Scientist: How does a small helical protein grip a surface where exposed leucines and aromatic rings sit among charged side chains? That is the problem posed by this DUF982 domain-containing protein from the Brucella/Ochrobactrum group.

The target sequence is MEQVHWDDAVIIEIADGITQSVRTVADAENILLSQWNRFELNSLGAAIKACLLCSHDITSTEDARLAFQRAASTSGILV

The starting 71-residue minibinder is NISKEVYEEIKKRFEFRKDKAKDNIKKQYKRENPDPPDGPDDPEFIKKADKVFDNQWDDIEEILEEKLDDR

Structure prediction before any mutation:
């Protein structure tokens, strides 16, 4: 099983007043690649890296969660 | 440890993700800047994005080379 749910969801506000509860690396990666609308590029790239490496069991699922959370925080959308 | 085949798979998957993210970010940037001073294909923004992803790949490659089983 590649899909592991994070115990603590990362909650983001990607659009005006619309929140998303993100619980898997796959869902986080889809948001980063296809929906991300903030321009803090370094944190975006770091999150994409962490998700990719996690999908190959090189980094942990918690490392991917923290990188995604950090990208949301630096972009001002973390709830 | 990883095999050379897994190394090349990660490289291909990173390139795909990079291209997809760049396309999305360019589209989102144009949406927020409909009359941008640099036009719809802002070369400075694209250049900055390319550098960010080049740096991320350098980090990935260093990690993968340490794990590569080349015996």
């Amino acid at each position: 099983m590649e899909q592991v749910h994070w115990d603590d969801a990362v909650i983001i506000e990607i659009a005006d007043g619309i929140t998303q509860s993100v619980r898997t690396v796959a869902d986080a990666e889809n948001i980063l690649l296809s929906q991300w609308n903030r321009f803090e590029l370094n944190s975006l790239g770091a999150a994409i890296k962490a998700c990719l490496l996690c999908s190959h069991d090189i980094t942990s699922t918690e490392d991917a969660r923290l990188a995604f959370q950090r990208a949301a925080s630096t972009s001002g959308i973390l709830v | 440890n990883i095999s050379k085949e897994v190394y090349e798979e990660i490289k291909k998957r990173f390139e795909f993700r990079k291209d997809k993210a760049k396309d999305n970010i360019k589209k989102q940037y144009k949406r927020e800047n409909p009359d941008p001073p640099d036009g719809p294909d802002d070369p400075e923004f694209i250049k900055k994005a390319d550098k960010v992803f080049d740096n991320q790949w350098d980090d990935i490659e260093e990690i993968l080379e340490e794990k590569l089983d080349d015996r």

Colleague: The structures and outcomes here are computed, and none is verified by measurement. The binder's first helix runs past the target's His56, Leu52, Glu29 and Leu33 to a loop bearing Trp36, Asn37 and Phe39. Its second helix follows the target from Leu41 past Lys49 to Ile58.

Scientist: What's the predicted binding verdict on the binder mutations p.Ile25Arg/p.Asp59Ile?

Colleague: Unfavorable: much weaker binding, with no reliable placement of the binder. Ile25, in the first helix, lies against the target's Trp36, Phe39 and Leu44, while Asp59, in the second, pairs with its Lys49. Putting charge in an oily patch and removing a salt bridge could each contribute.

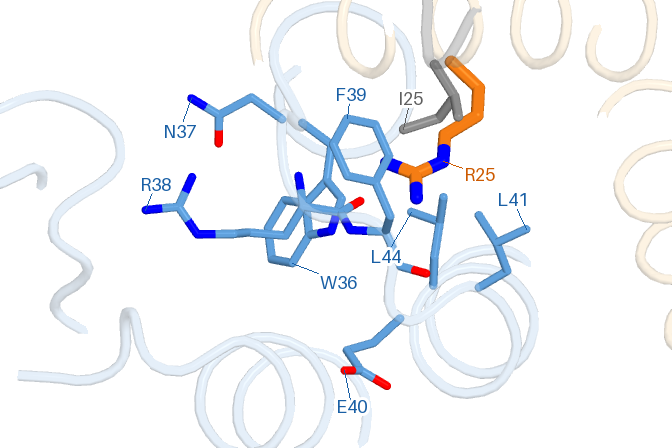
Binder p.Ile25Arg, overlaid on the earlier pose near target Trp36, Phe39 and Leu44, with the old side chain gray, the new one orange and target residues blue. The close-ups each come from a single predicted structure, whose polar contacts are dashed; the description keeps to bonds found in a majority of the models.

Scientist: Does p.Ile10Asn/p.Ile25Tyr strengthen the binder's hold?

Colleague: No, predicted binding gets far weaker, and the pose is uncertain. Ile10, early in the first helix, normally covers the target's Leu52 and His56. Asparagine offers less nonpolar surface there, and tyrosine may be too bulky at 25.

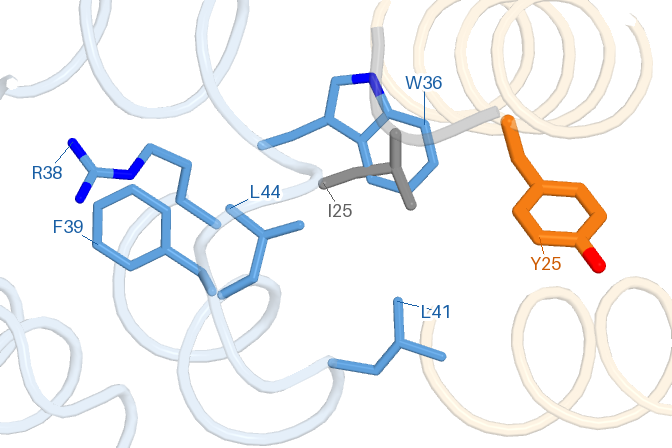
Binder p.Ile25Tyr near target Trp36, Phe39 and Leu44.

Scientist: True or false: p.Ala21Pro/p.Gln28Ser strengthens binding.

Colleague: False; modelled binding drops sharply. Ala21 only grazes the target's Leu33 and Ile48, whereas proline meets its Leu33, Trp36 and Leu44. But proline lacks the backbone hydrogen a helix needs and may distort the first helix. Further along, Ser28 gives up glutamine's contact with the target's Asn37 and Phe39.

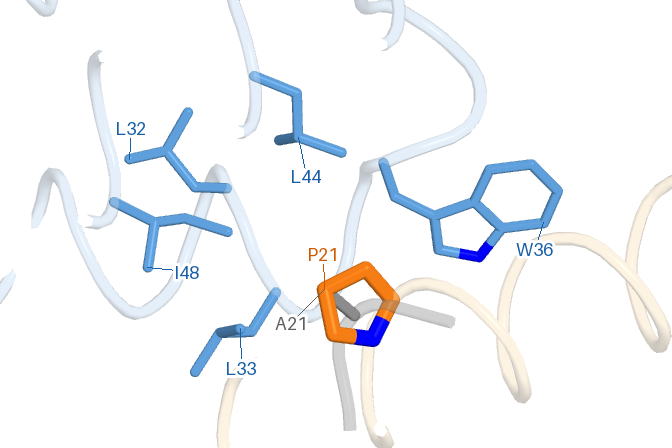
Binder p.Ala21Pro near target Leu33, Trp36 and Leu44.

Scientist: If we make p.Arg17Val/p.Tyr29Ile, do we lose affinity?

Colleague: Yes, predicted affinity falls a long way. Arg17, midway along the first helix, lays its stem across the target's Leu33 and Leu52 and forms a salt bridge with its Glu29. Valine touches Leu33 and Ile48 but has no charge, and the binder's Arg13 takes over the bridge. Ile29 also loses tyrosine's contact with target Phe39.

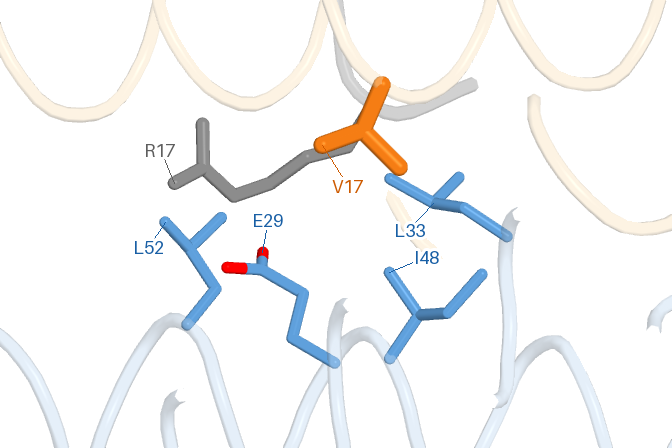
Binder p.Arg17Val near target Glu29, Leu33, Ile48 and Leu52.

Scientist: What's the verdict on p.Arg13Trp/p.Phe45Trp?

Colleague: Unfavorable: far weaker binding is expected. Trp13 still touches the target's His56 but lacks arginine's hydrogen bond to it. In the second helix, Phe45 rests against the target's Phe39 and Leu41, yet Trp45 finds no lasting contact. The larger ring may not fit.

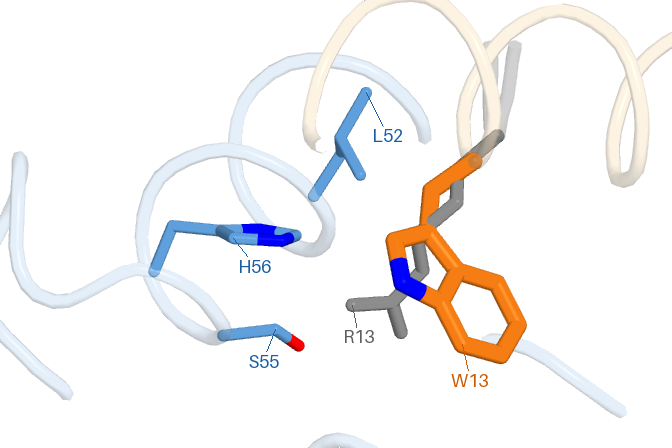
Binder p.Arg13Trp near target Leu52, Ser55 and His56.

Scientist: Does p.Glu9His/p.Ile25Trp tighten the hold?

Colleague: No, computed binding is much weaker. His9 touches the target's His56, as glutamate does. Trp25 meets the target's Trp36 and Asn37 but leaves Phe39 and Leu44, and the binder's Asn24 loses its hydrogen bond to the Trp36 backbone. That suggests crowding at the loop.

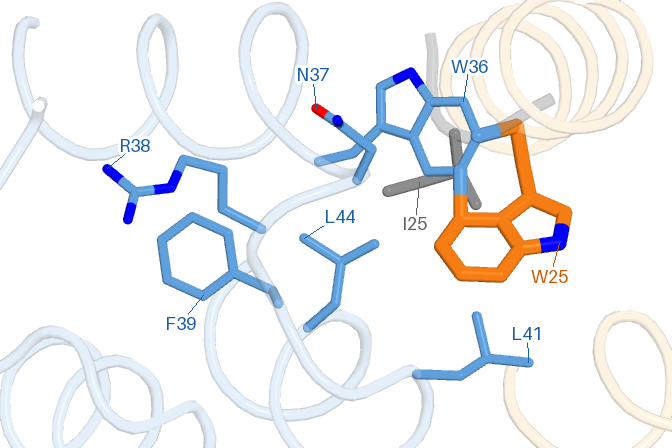
Binder p.Ile25Trp near target Trp36, Asn37 and Phe39.

Scientist: True or false: p.Glu9Ile/p.Glu32Asp improves binding.

Colleague: False; predicted binding is essentially unchanged, and we keep the starting design. These glutamates, at opposite ends of the first helix, touch the target's His56 and Phe39 respectively. Their replacements only brush those residues, so neither original contact seems essential.

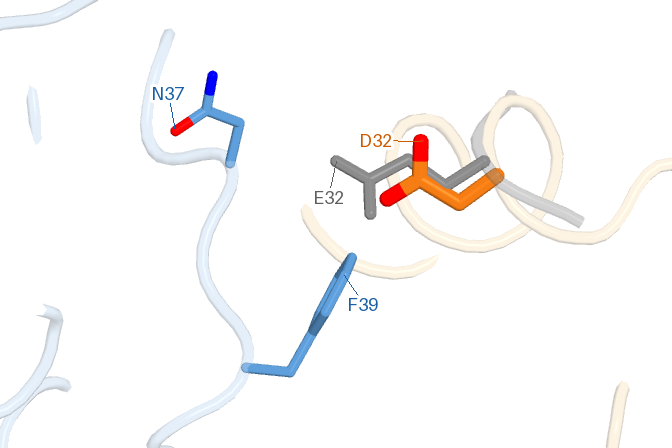
Binder p.Glu32Asp near target Asn37 and Phe39.

Scientist: Would p.Ile10Gln/p.Lys67Ala cost us affinity?

Colleague: Yes, modelled affinity falls steeply, and no dependable pose emerges. Glutamine puts a polar amide where Ile10 covers the target's Leu52 and His56. Alanine shortens Lys67, which reaches target Ile58 from late in the second helix. Both may strip nonpolar contact from this end.

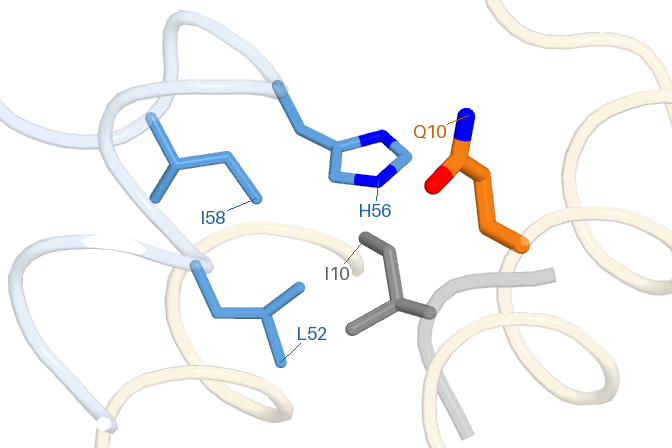
Binder p.Ile10Gln, overlaid on the earlier pose near target Leu52, His56 and Ile58.

Scientist: What's the binding verdict on p.Arg13Trp/p.Ile25Ala?

Colleague: Unfavorable: much weaker predicted binding, without a trustworthy pose. Tryptophan again displaces the arginine that hydrogen-bonds to target His56. Alanine may be too small to fill Ile25's place by the target's loop, though the pairing leaves that unproven.

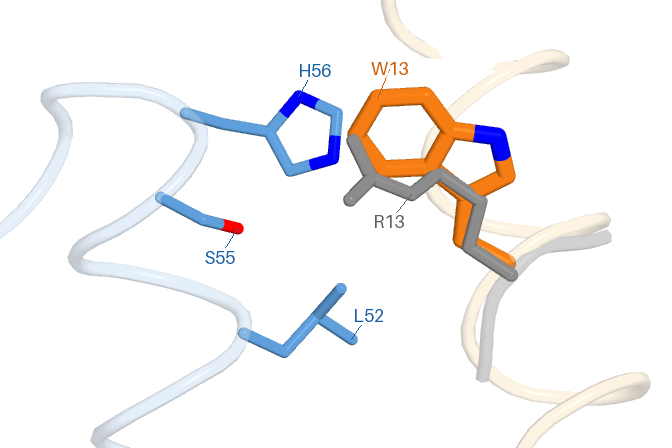
Binder p.Arg13Trp near target Leu52, Ser55 and His56.

Scientist: Does p.Ile10Lys/p.Phe45Leu strengthen the grip?

Colleague: No, it is predicted to weaken greatly, and the binder's position is unclear. Lysine brings charge to Ile10's spot against target Leu52, while leucine removes the ring that meets target Phe39 and Leu41. Like asparagine and glutamine, lysine probably suits position 10 poorly.

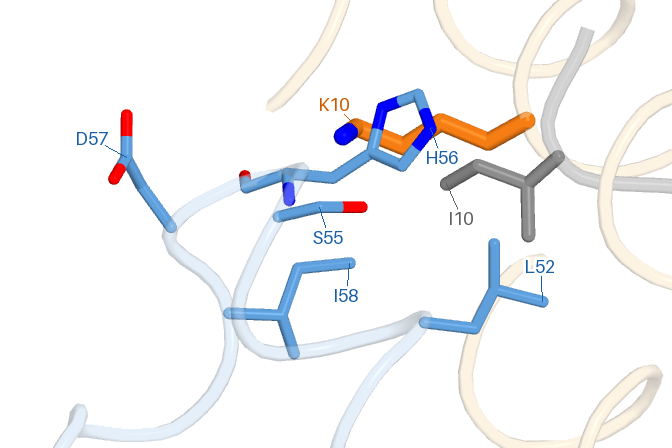
Binder p.Ile10Lys, overlaid on the earlier pose near target Leu52, His56 and Ile58.

Scientist: True or false: p.Asn24Leu/p.Gln56Glu strengthens binding.

Colleague: False; computed binding gets weaker, though less drastically. Asn24 touches the target's Leu33 and Ser34 and hydrogen-bonds to its Trp36 backbone. Leu24 touches Leu33 and Phe39 and loses that bond. In the second helix, Gln56 lies over the target's Gly45 and Ala46; glutamate keeps Gly45 and gains a salt bridge to Lys49, which evidently isn't enough.

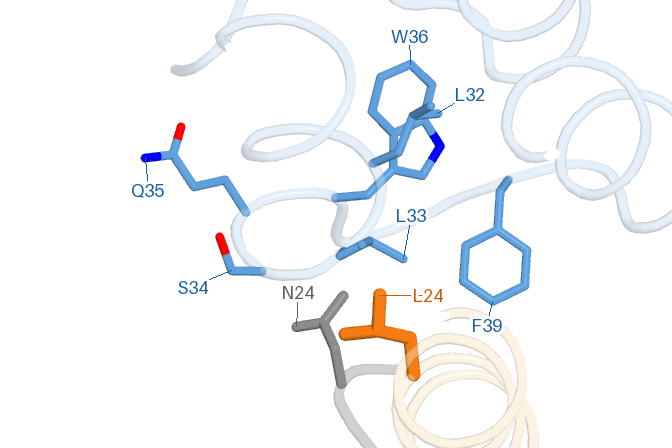
Binder p.Asn24Leu near target Leu33, Ser34, Trp36 and Phe39.

Scientist: If we make p.Arg13Tyr/p.Asn24Leu, do we lose affinity?

Colleague: Yes, a great deal in the prediction. Tyr13 leaves the target's His56 for Leu52 and a hydrogen bond to Glu29. This time Leu24 bonds to target Trp36 through its backbone, but the binder's Arg17, Lys20 and Ile25 all lose contacts. The first helix may sit less snugly.

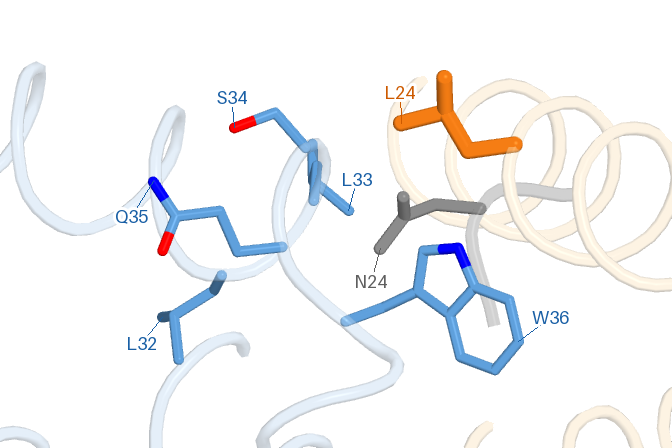
Binder p.Asn24Leu near target Leu33, Ser34 and Trp36.

Scientist: What's the verdict on p.Glu9Gln/p.Glu32Gln?

Colleague: Favorable: stronger predicted binding, making this the best design so far. We carry both mutations forward. Gln9 still touches the target's His56. Gln32 stays against its Phe39 and adds a hydrogen bond to the Asn37 backbone. An amide can donate such a bond where a carboxylate cannot, which may explain the gain, although removing negative charge at either position could also help.

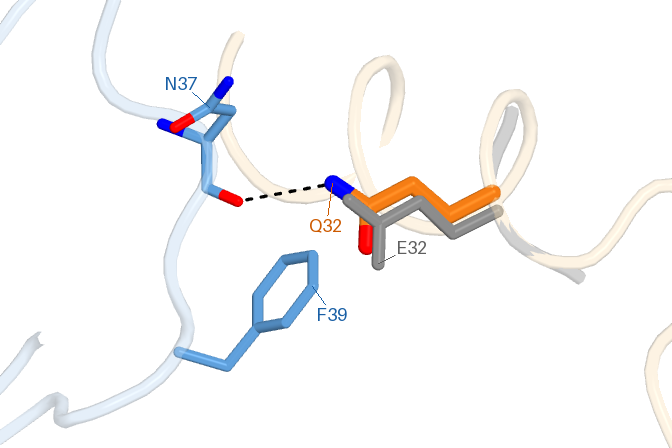
Binder p.Glu32Gln near target Asn37 and Phe39.

Scientist: Does adding p.Phe14Ile/p.Ala21Leu strengthen that design's hold?

Colleague: No, expected binding is far weaker, with no convincing pose. In the first helix, Phe14 covers the target's Leu52 and Ala21 sits near its Leu33. Isoleucine may lack the ring's reach, while leucine may overfill a space that suits alanine.

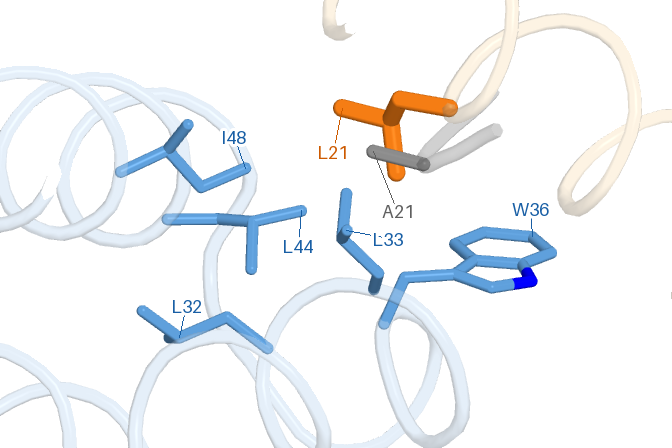
Binder p.Ala21Leu near target Leu33, Trp36 and Ile48.

Scientist: True or false: p.Arg17Phe/p.Asp59Ser strengthens binding.

Colleague: False; it is much weaker in the model. Phe17 touches the target's Glu29, Leu33 and Ile48 but cannot form arginine's salt bridge. As with valine there, the binder's Arg13 pairs with Glu29 and loses its bond to target His56, so a charge at 17 may keep Arg13 in place. Ser59 swaps the salt bridge to target Lys49 for a hydrogen bond.

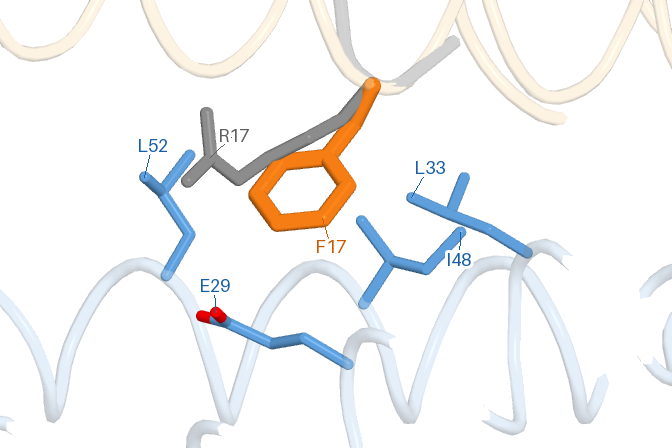
Binder p.Arg17Phe near target Glu29, Leu33 and Ile48.

Scientist: Do we lose affinity with p.Ile25Val/p.Gln56Val?

Colleague: No, we gain predicted affinity, and both mutations carry forward in the best design so far. Val25 touches the target's Leu41 instead of Trp36, Phe39 and Leu44. Val56 keeps target Gly45 but drops the Lys49 contact that glutamine had in the preceding best, and the binder's Asp59 loses its salt bridge. The contacts don't explain the gain. Compact nonpolar side chains may seat better, but neither valine can be credited alone.

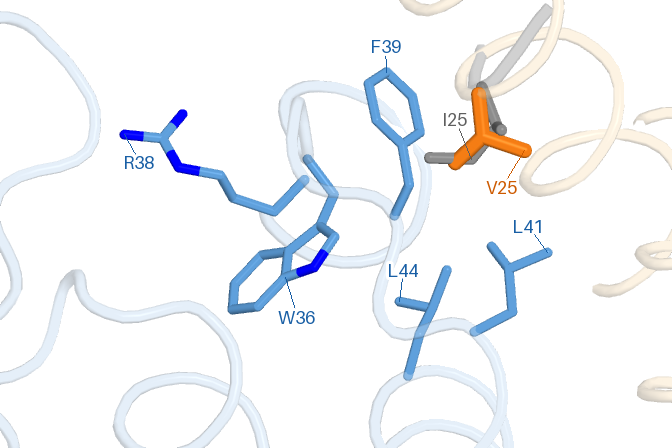
Binder p.Ile25Val near target Trp36, Phe39, Leu41 and Leu44.

Scientist: What's the binding verdict on p.Arg17Lys/p.Lys48Ser?

Colleague: Indifferent: no real predicted change, so neither is kept. Lys17 preserves the salt bridge to target Glu29 and the contacts with Leu33 and Leu52, presumably because it too has a long stem and a positive tip. In the second helix, Ser48 loses lysine's contact with target Leu41 at little apparent cost.

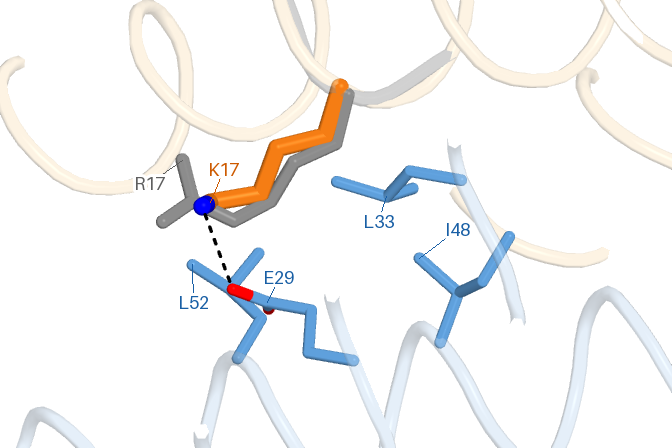
Binder p.Arg17Lys near target Glu29, Leu33 and Leu52.

Scientist: Does p.Arg13Asp/p.Arg17Lys strengthen the hold?

Colleague: No, modelled binding stays roughly where it was, and we keep the arginines. Despite its reversed charge, Asp13 still touches the target's Leu52 and hydrogen-bonds to His56, whose ring can donate or accept. That bond may matter more than the charge. Lys17 retains its bridge to target Glu29 but leaves Leu52.

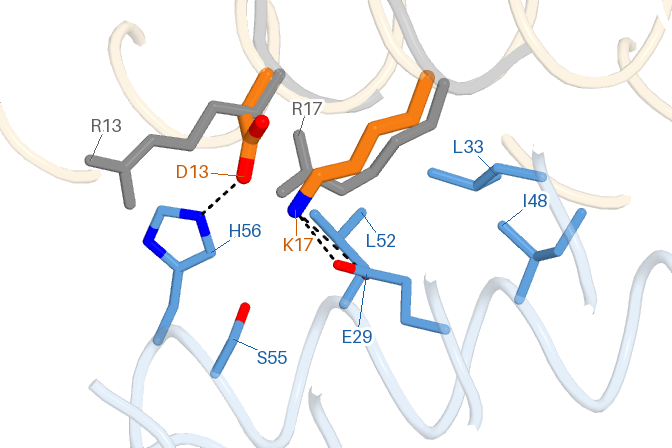
Binder p.Arg13Asp/p.Arg17Lys near target Glu29, Leu33, Leu52 and His56.

Scientist: True or false: p.Phe45Leu/p.Ile60Phe strengthens binding.

Colleague: False; predicted binding is far weaker. Leu45 keeps the target's Phe39 but loses Leu41. In the same helix, Ile60 touches target Lys49, and phenylalanine extends that to Leu52 and Leu53. The extra contact doesn't rescue the design; losing the ring at 45 or adding bulk at 60 could be responsible.

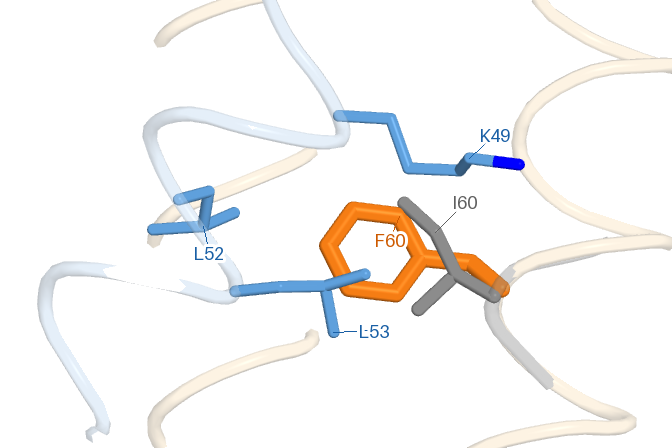
Binder p.Ile60Phe near target Lys49, Leu52 and Leu53.

Scientist: Which design comes out best overall?

Colleague: The one carrying p.Glu9Gln/p.Ile25Val/p.Glu32Gln/p.Gln56Val. It is predicted to bind more strongly than the start, with a confidently modelled interface.

Its sequence is NISKEVYEQIKKRFEFRKDKAKDNVKKQYKRQNPDPPDGPDDPEFIKKADKVFDNVWDDIEEILEEKLDDR

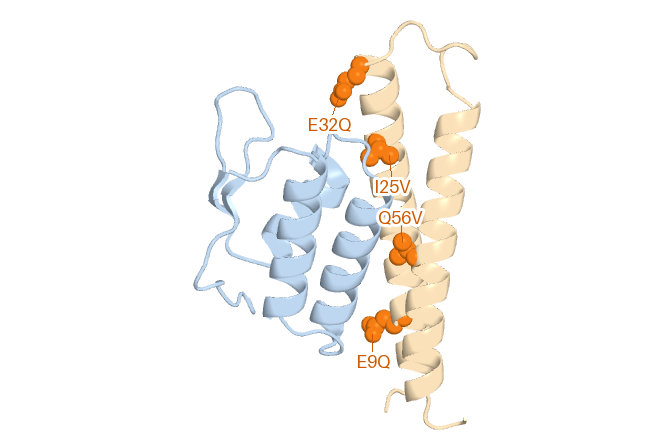
The final complex, with the target pale blue, the binder pale orange and the side chains that differ from the start as orange spheres.

Scientist: So what does this target want from a binder?

Colleague: With the caution that the mutations come in pairs, the predictions favor nonpolar cover for its exposed patches: binder Ile10 and Phe14 over target Leu52, and Phe45 against target Phe39 and Leu41. They favor modest size nearby, with alanine at binder position 21 and valines at 25 and 56.

Among polar contacts, they favor arginine or lysine at binder position 17 for target Glu29, and arginine or aspartate at 13 for target His56. Binder Asn24 and Gln32 hydrogen-bond to the target loop's backbone, with Gln32 favored alongside Gln9. The binder's Lys48 and the salt bridge from Asp59 appear dispensable.

The predictions argue against polar residues at binder position 10, aromatic rings at 13, uncharged residues at 17, proline or leucine at 21, leucine at 24, large side chains or alanine at 25, and leucine or tryptophan at 45.